A glutamate on a helix, close in sequence to a pair of cysteines, marks this site on an ArsR family transcriptional regulator from the TACK group of archaea. The binder is an antibody Fv, numbered sequentially along each chain. All structures and outcomes here are computed, and none is measured.

Target: MSGDAVGETKVKILKALADPTRLQILEHLKDGERCVCELIPAVGKAQSTTSKHLDILYDAGIVDRRVEGRRTLYRVKNPKVFEVLKLIESIALEELMRVARALEEMKKLTEQATTS

Starting design: VH: EVQLQESGPSLVKPSQTLSLTCSVTGDPVDIGYQSWIRKFPGNKLEYMGYIPSSGSAIYHPSLKSRISITRDTSKNQYYLQLNSVTTEDTATYYCARRRLKYWGQGTSVTVSS VL: DIVLTQSPATLSVTPGDSVSLSCRASQSVDAALHWYQQKSHESPRLLIKYADSLLSGIPSRFSGSGSGTDFTLSINSVETEDFGMYFCQQSIQQIYTFGGGTKLEIK

That glutamate is target E38. In the starting model, the light chain faces it and the target strand bearing R71, while the heavy chain meets the helix end at target K30 and D31 and the loop beyond.

## Variant 1

Heavy-chain S53V/R99Q alters a CDR-H2 serine resting on target K30 and a CDR-H3 arginine that pairs with target E38 but lies near target R34. With these substitutions, the target is predicted to find the binder a tighter partner, and both are kept.

The valine still rests on K30. The glutamine gives up the salt bridge and hydrogen-bonds to the backbone of target D31 and E33. Relief from repulsion by R34 may outweigh the lost pairing, though the valine could also contribute.

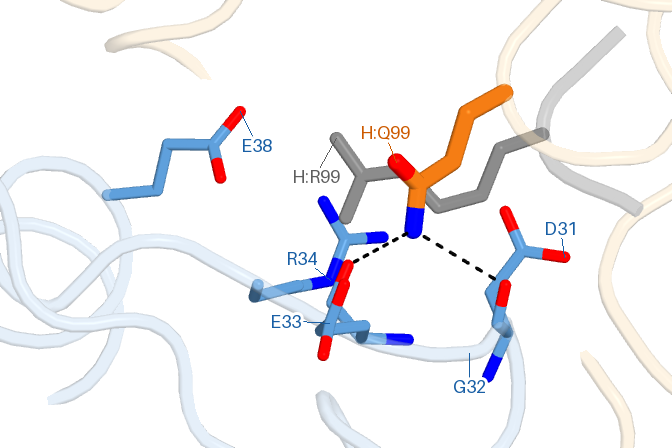
Heavy-chain R99Q beside target D31, E33, R34 and E38, with the old side chain gray, the new one orange and target residues blue. These views use one predicted model apiece and draw its polar contacts as dashes; the text counts only contacts that most of the models share.

## Variant 2

Light-chain D52E/Y96F lengthens the CDR-L2 aspartate paired with target R71 and removes the hydroxyl from a CDR-L3 tyrosine grazing target R34. The pair is a heavy loser for predicted binding.

No reliable pose emerges, so it is unclear why such conservative changes cost so much.

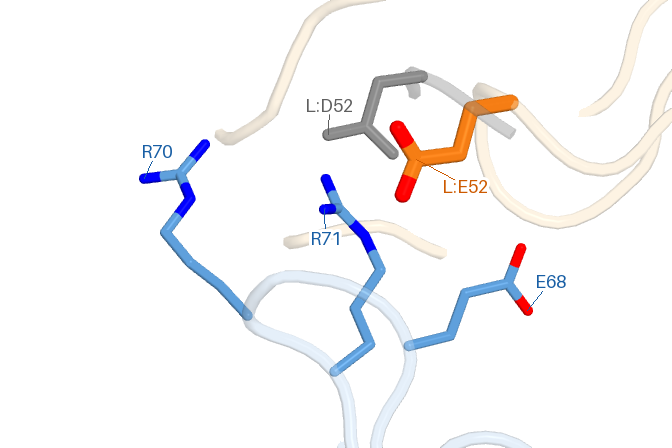
Light-chain D52E near target E68, R70 and R71.

## Variant 3

Heavy-chain G32R replaces a CDR-H1 glycine that brushes target K30 and D31, and light-chain D30S replaces a CDR-L1 aspartate lying against target C37. The variant is predicted to perform worse than the best design so far.

The arginine also makes only glancing contact, the serine scarcely reaches C37, and light-chain S53 loses a hydrogen bond to target R71. Weaker light-chain contact is a plausible cause.

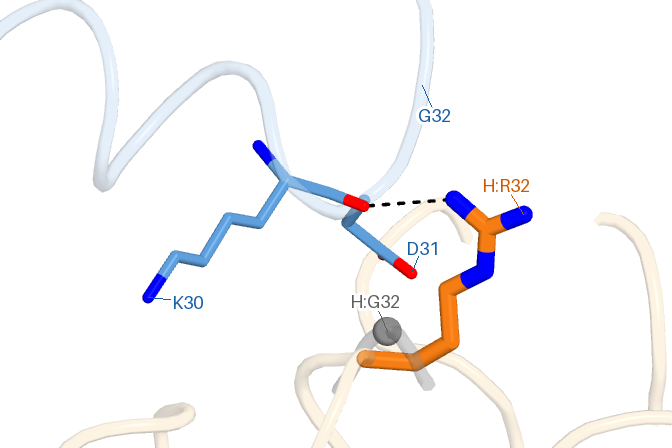
Heavy-chain G32R beside target K30, D31 and G32.

## Variant 4

Heavy-chain Y33W/V53S accompanies light-chain A31D. The CDR-H1 tyrosine lies on target D31 and bonds to the backbone of target E27, the valine rests on target K30, and the CDR-L1 alanine skims target C37 and R71. Together the substitutions help modelled binding, and all are carried forward.

The tryptophan loses the E27 bond but extends onto target H28, while the restored serine stays on K30. The new aspartate forms salt bridges with target R70 and R71. Heavy-chain D30 also pairs with target K86, and heavy-chain Q99 bonds to the backbone of target G32. A broader ring and better charge matching probably both matter.

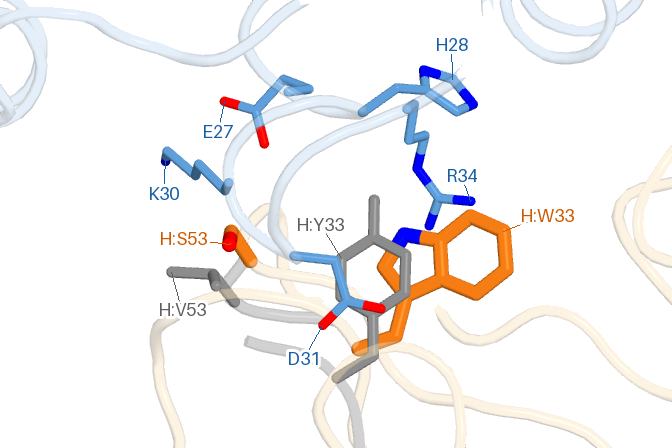
Heavy-chain Y33W/V53S among target E27, H28, K30 and D31.

## Variant 5

Heavy-chain S53R and light-chain A32Q enlarge the serine on target K30 and a CDR-L1 alanine set against target E38. Predicted binding deteriorates sharply from the best design so far.

The model finds no convincing placement. The arginine could repel K30, or the glutamine could crowd E38.

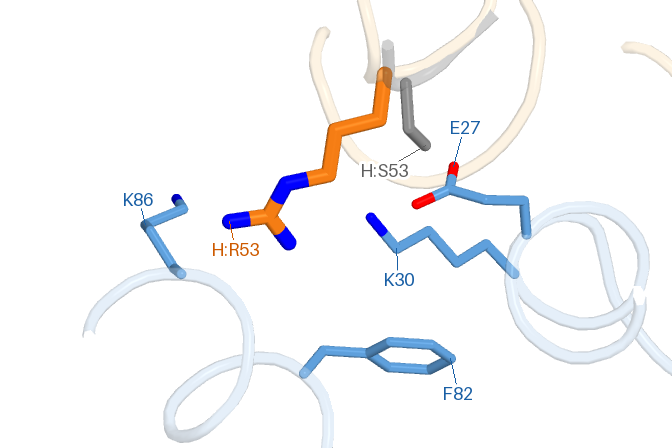
Heavy-chain S53R, laid onto the earlier design's pose, near target E27, K30 and K86.

## Variant 6

Heavy-chain G32D joins light-chain D31G/I92L. The glycine brushes target K30 and D31, the aspartate pairs with target R70 and R71, and the CDR-L3 isoleucine covers target C37 and P41. Computed binding is severely impaired.

The pose is uncertain. Removing the arginines' partner is a likely cost, as is placing an acid near target D31.

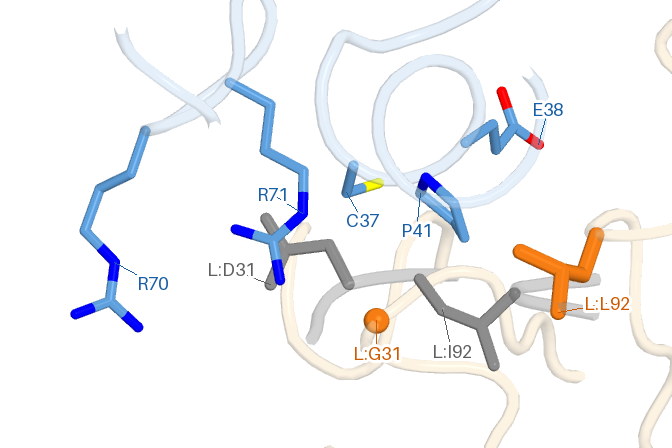
Light-chain D31G/I92L with target C37, P41, R70 and R71.

## Variant 7

Heavy-chain W33H shrinks the ring lying on target H28 and D31, while light-chain D52E again lengthens a partner of target R71. The target is expected to find this variant a looser partner.

The glutamate keeps the salt bridge. The histidine holds D31 but leaves H28, and heavy-chain Q99 loses its bond to target G32. Reduced ring coverage may be responsible, though the longer acid could share the blame.

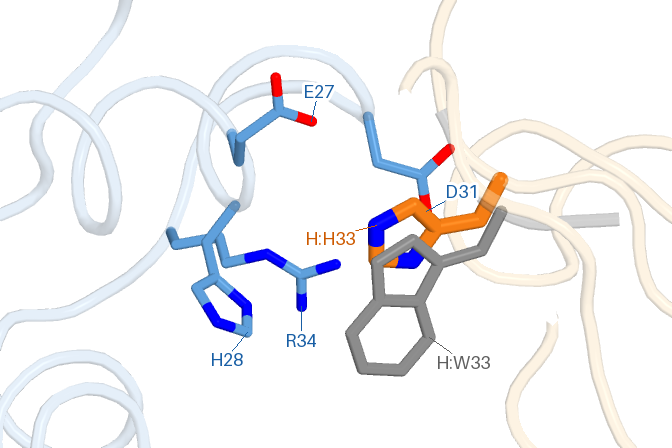
Heavy-chain W33H beside target E27, H28 and D31.

## Variant 8

Light-chain Y50I/S91L replaces hydroxyl-bearing residues in CDR-L2 and CDR-L3 that both hydrogen-bond to target E38. The tyrosine also bonds to the backbone of target C35 and lies against target C35, R71 and L73. For predicted binding, the pair loses by a wide margin.

No dependable pose results. Aliphatic side chains cannot donate hydrogen bonds, so they probably leave the E38 carboxylate unsatisfied.

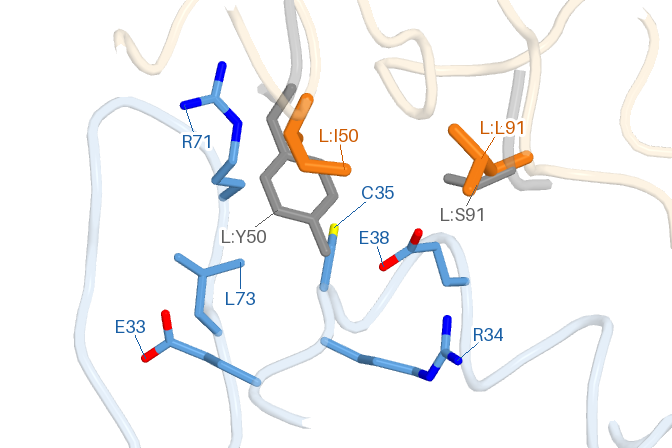
Light-chain Y50I/S91L, laid onto the earlier design's pose, around target C35, E38, R71 and L73.

## Variant 9

Heavy-chain W33F/Q99K changes the tryptophan on target H28 and D31 and the glutamine bonded to the backbone of target D31, G32 and E33. In the model, this variant performs worse than the best design so far.

The phenylalanine keeps the same partners. The lysine reaches target E38, but loses the G32 and E33 bonds and brings positive charge near target R34. That resembles the original arginine and suggests a poor trade, although the smaller ring may also count.

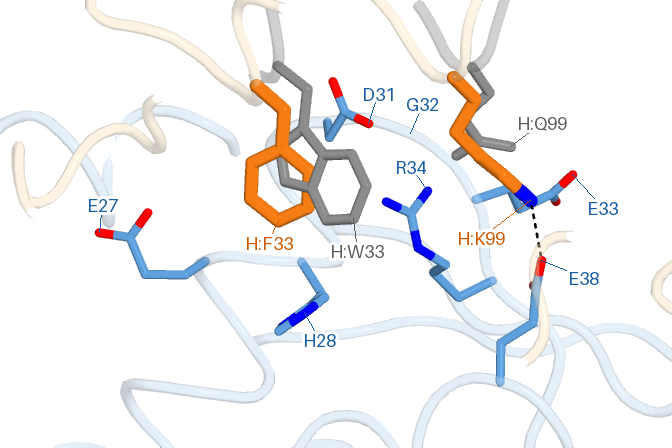
Heavy-chain W33F/Q99K with target H28, D31, E33, R34 and E38.

## Variant 10

Heavy-chain D30S removes the CDR-H1 partner of target K86. Light-chain D30L/Y50V replaces the aspartate on target C37 and the tyrosine spanning target C35, E38, R71 and L73. The combination greatly hurts predicted binding.

The Fv has no trustworthy placement. Valine lacks the tyrosine's reach and hydroxyl, but either lost acid could add to the damage.

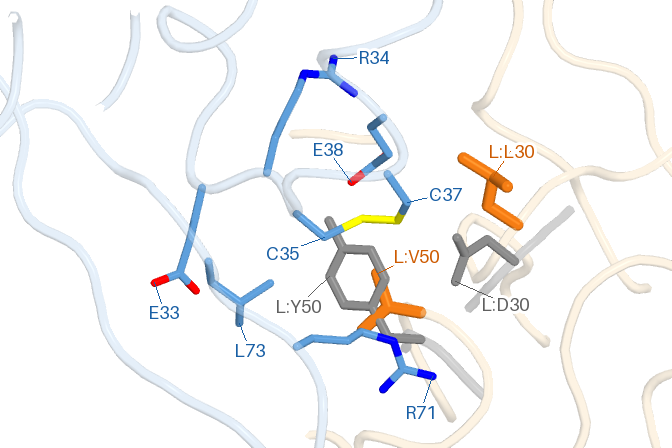
Light-chain D30L/Y50V near target C35, C37, E38 and R71.

## Variant 11

Heavy-chain S54G/I58T/Q99M alters a CDR-H2 serine grazing target E27, a CDR-H2 isoleucine with no lasting contact, and the glutamine along the target loop. Modelled binding declines from the best design so far.

The glycine and threonine change little at the interface. Methionine fits against target D31, G32 and R34 but loses the hydrogen bonds to target G32 and E33, suggesting that this loop prefers an amide to a nonpolar side chain of similar size.

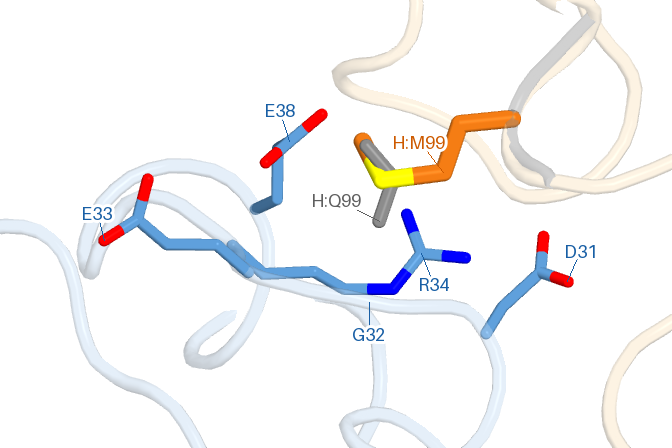
Heavy-chain Q99M along target D31, G32, E33 and R34.

## Variant 12

Heavy-chain S53L and light-chain S91N enlarge the serines that meet target K30 and E38, respectively. Predicted binding is badly impaired.

No clear pose is found. Asparagine can still donate hydrogen bonds, so the trouble may be space, at either position.

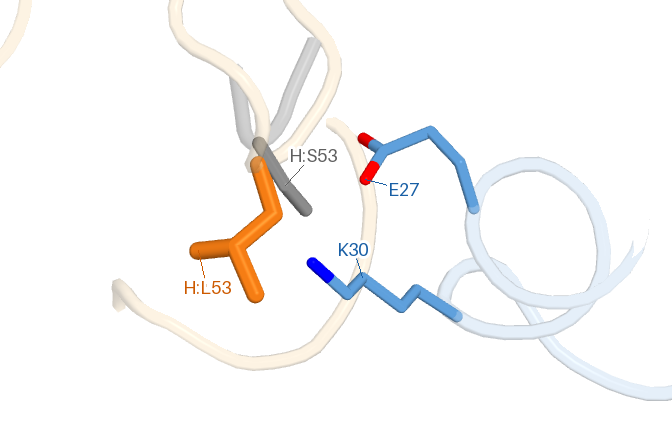
Heavy-chain S53L beside target E27 and K30.

## Variant 13

Light-chain Y50L/S91K/Q94A replaces the tyrosine and serine bonded to target E38, plus a CDR-L3 glutamine skimming target H28. The target is predicted to find this a far looser partner.

The placement is unresolved. Lysine could in principle pair with E38, but that evidently does not make up for the changes around it.

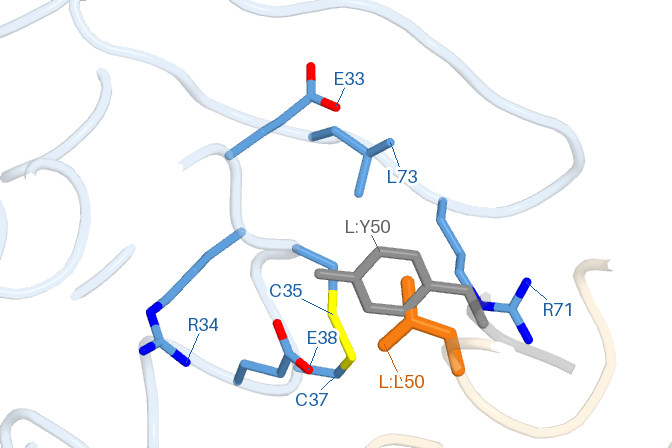
Light-chain Y50L among target C35, E38, R71 and L73.

## Variant 14

Heavy-chain I31Y enlarges a CDR-H1 residue at the edge of target K30, and light-chain Y50G removes the ring between target C35, E38, R71 and L73. This is a decisive loser for computed binding.

The model settles on no pose. Glycine presumably leaves a gap where the ring sat, and the added tyrosine's effect cannot be separated out.

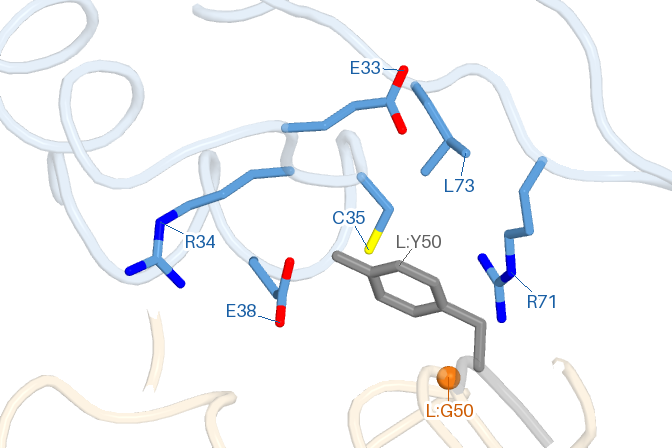
Light-chain Y50G with target C35, E38, R71 and L73.

## Variant 15

Heavy-chain G32R returns, now with light-chain Q94T. The glycine brushes target K30 and D31, and the glutamine skims target H28. The variant is predicted to outperform the best design so far, and both substitutions are kept.

Both new side chains remain peripheral. However, heavy-chain W33 now lies against target E27, and heavy-chain S53 hydrogen-bonds to target E27 and K30, while heavy-chain Q99 loses some contact with the loop. The benefit may come from reseating the heavy chain. G32R also appeared in the weaker variant 3, so its value may depend on context.

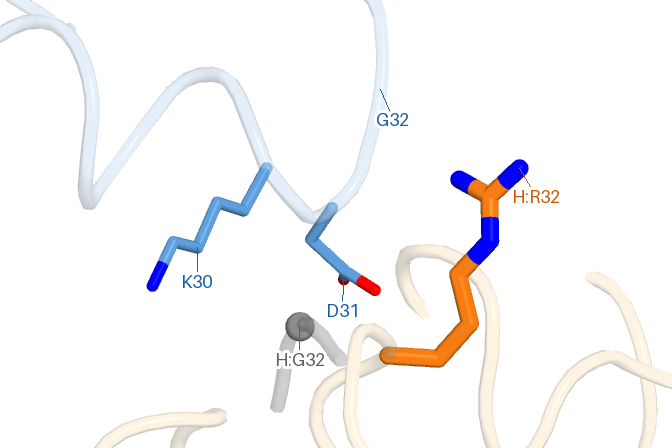
Heavy-chain G32R next to target K30, D31 and G32.

## Variant 16

Light-chain Y50N/D52E/S53K reworks CDR-L2, where the tyrosine bonds to target C35 and E38, the aspartate pairs with target R71, and the serine bonds to target E68. These substitutions hurt predicted binding severely.

No credible pose remains. Asparagine is polar but probably too short to stand in for tyrosine, and the lysine may be repelled by nearby target arginines.

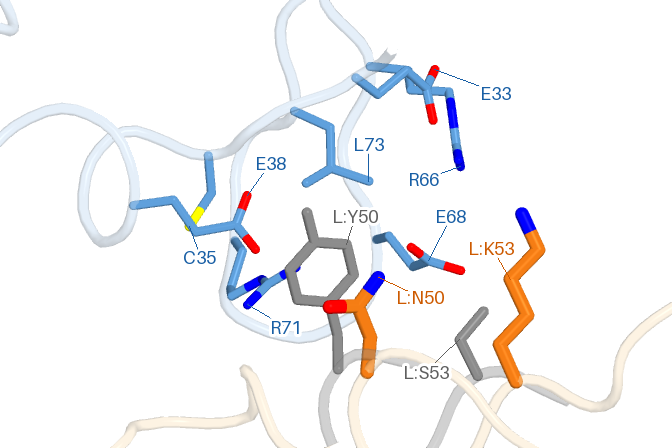
Light-chain Y50N/S53K near target E38, R66, E68 and R71.

## Variant 17

Heavy-chain P28S/R32N changes a CDR-H1 proline with no lasting target contact and the arginine skirting target K30, D31 and G32. Computed binding falls far below the best design so far.

The asparagine only grazes K30. Heavy-chain W33 and Q99 lose their backbone hydrogen bonds to target D31, heavy-chain R98 approaches the like-charged target R34, and light-chain I92 leaves target P41. Such scattered changes suggest that the proline or arginine helps shape CDR-H1.

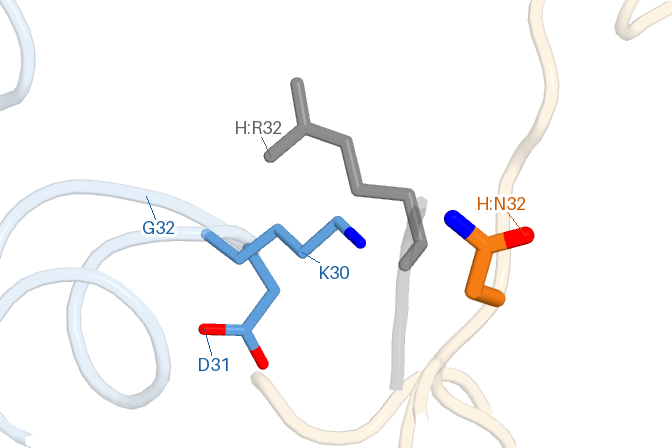
Heavy-chain R32N beside target K30, D31 and G32.

## What the target wants

Variant 15 is the best overall, carrying heavy-chain G32R/Y33W/R99Q and light-chain A31D/Q94T. It is predicted to bind far better than the starting design, with moderate confidence in the interface.

Final design: VH: EVQLQESGPSLVKPSQTLSLTCSVTGDPVDIRWQSWIRKFPGNKLEYMGYIPSSGSAIYHPSLKSRISITRDTSKNQYYLQLNSVTTEDTATYYCARRQLKYWGQGTSVTVSS VL: DIVLTQSPATLSVTPGDSVSLSCRASQSVDDALHWYQQKSHESPRLLIKYADSLLSGIPSRFSGSGSGTDFTLSINSVETEDFGMYFCQQSIQTIYTFGGGTKLEIK

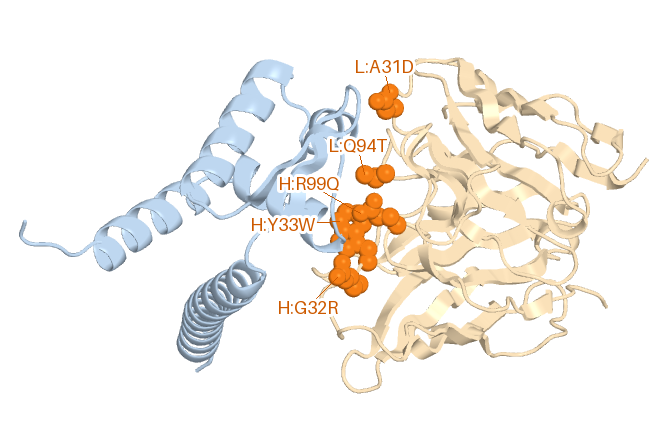
The final complex, with the target pale blue, the binder pale orange and side chains that differ from the start as orange spheres.

Because substitutions always came in groups, each preference is an inference. On the light chain, the predictions favor Y50 and the small S91 as hydrogen-bond donors to target E38, with A32 close alongside. Every variant replacing Y50 or S91 fares far worse. They also favor aspartates at light-chain 30, 31 and 52 facing target R70 and R71, and light-chain I92 over target C37 and P41.

On the heavy chain, they favor a broad tryptophan at 33 across target E27, H28 and D31, a small residue at 53 beside target K30, an aspartate at 30 for target K86, and a neutral amide at 99 for the target's loop backbone. Heavy-chain P28 and R32 appear worth keeping together.

The predictions argue against positive charge near target R34, bulk at heavy-chain 53 or light-chain 91, a longer acid at light-chain 52, and any loss of the hydroxyl groups around target E38.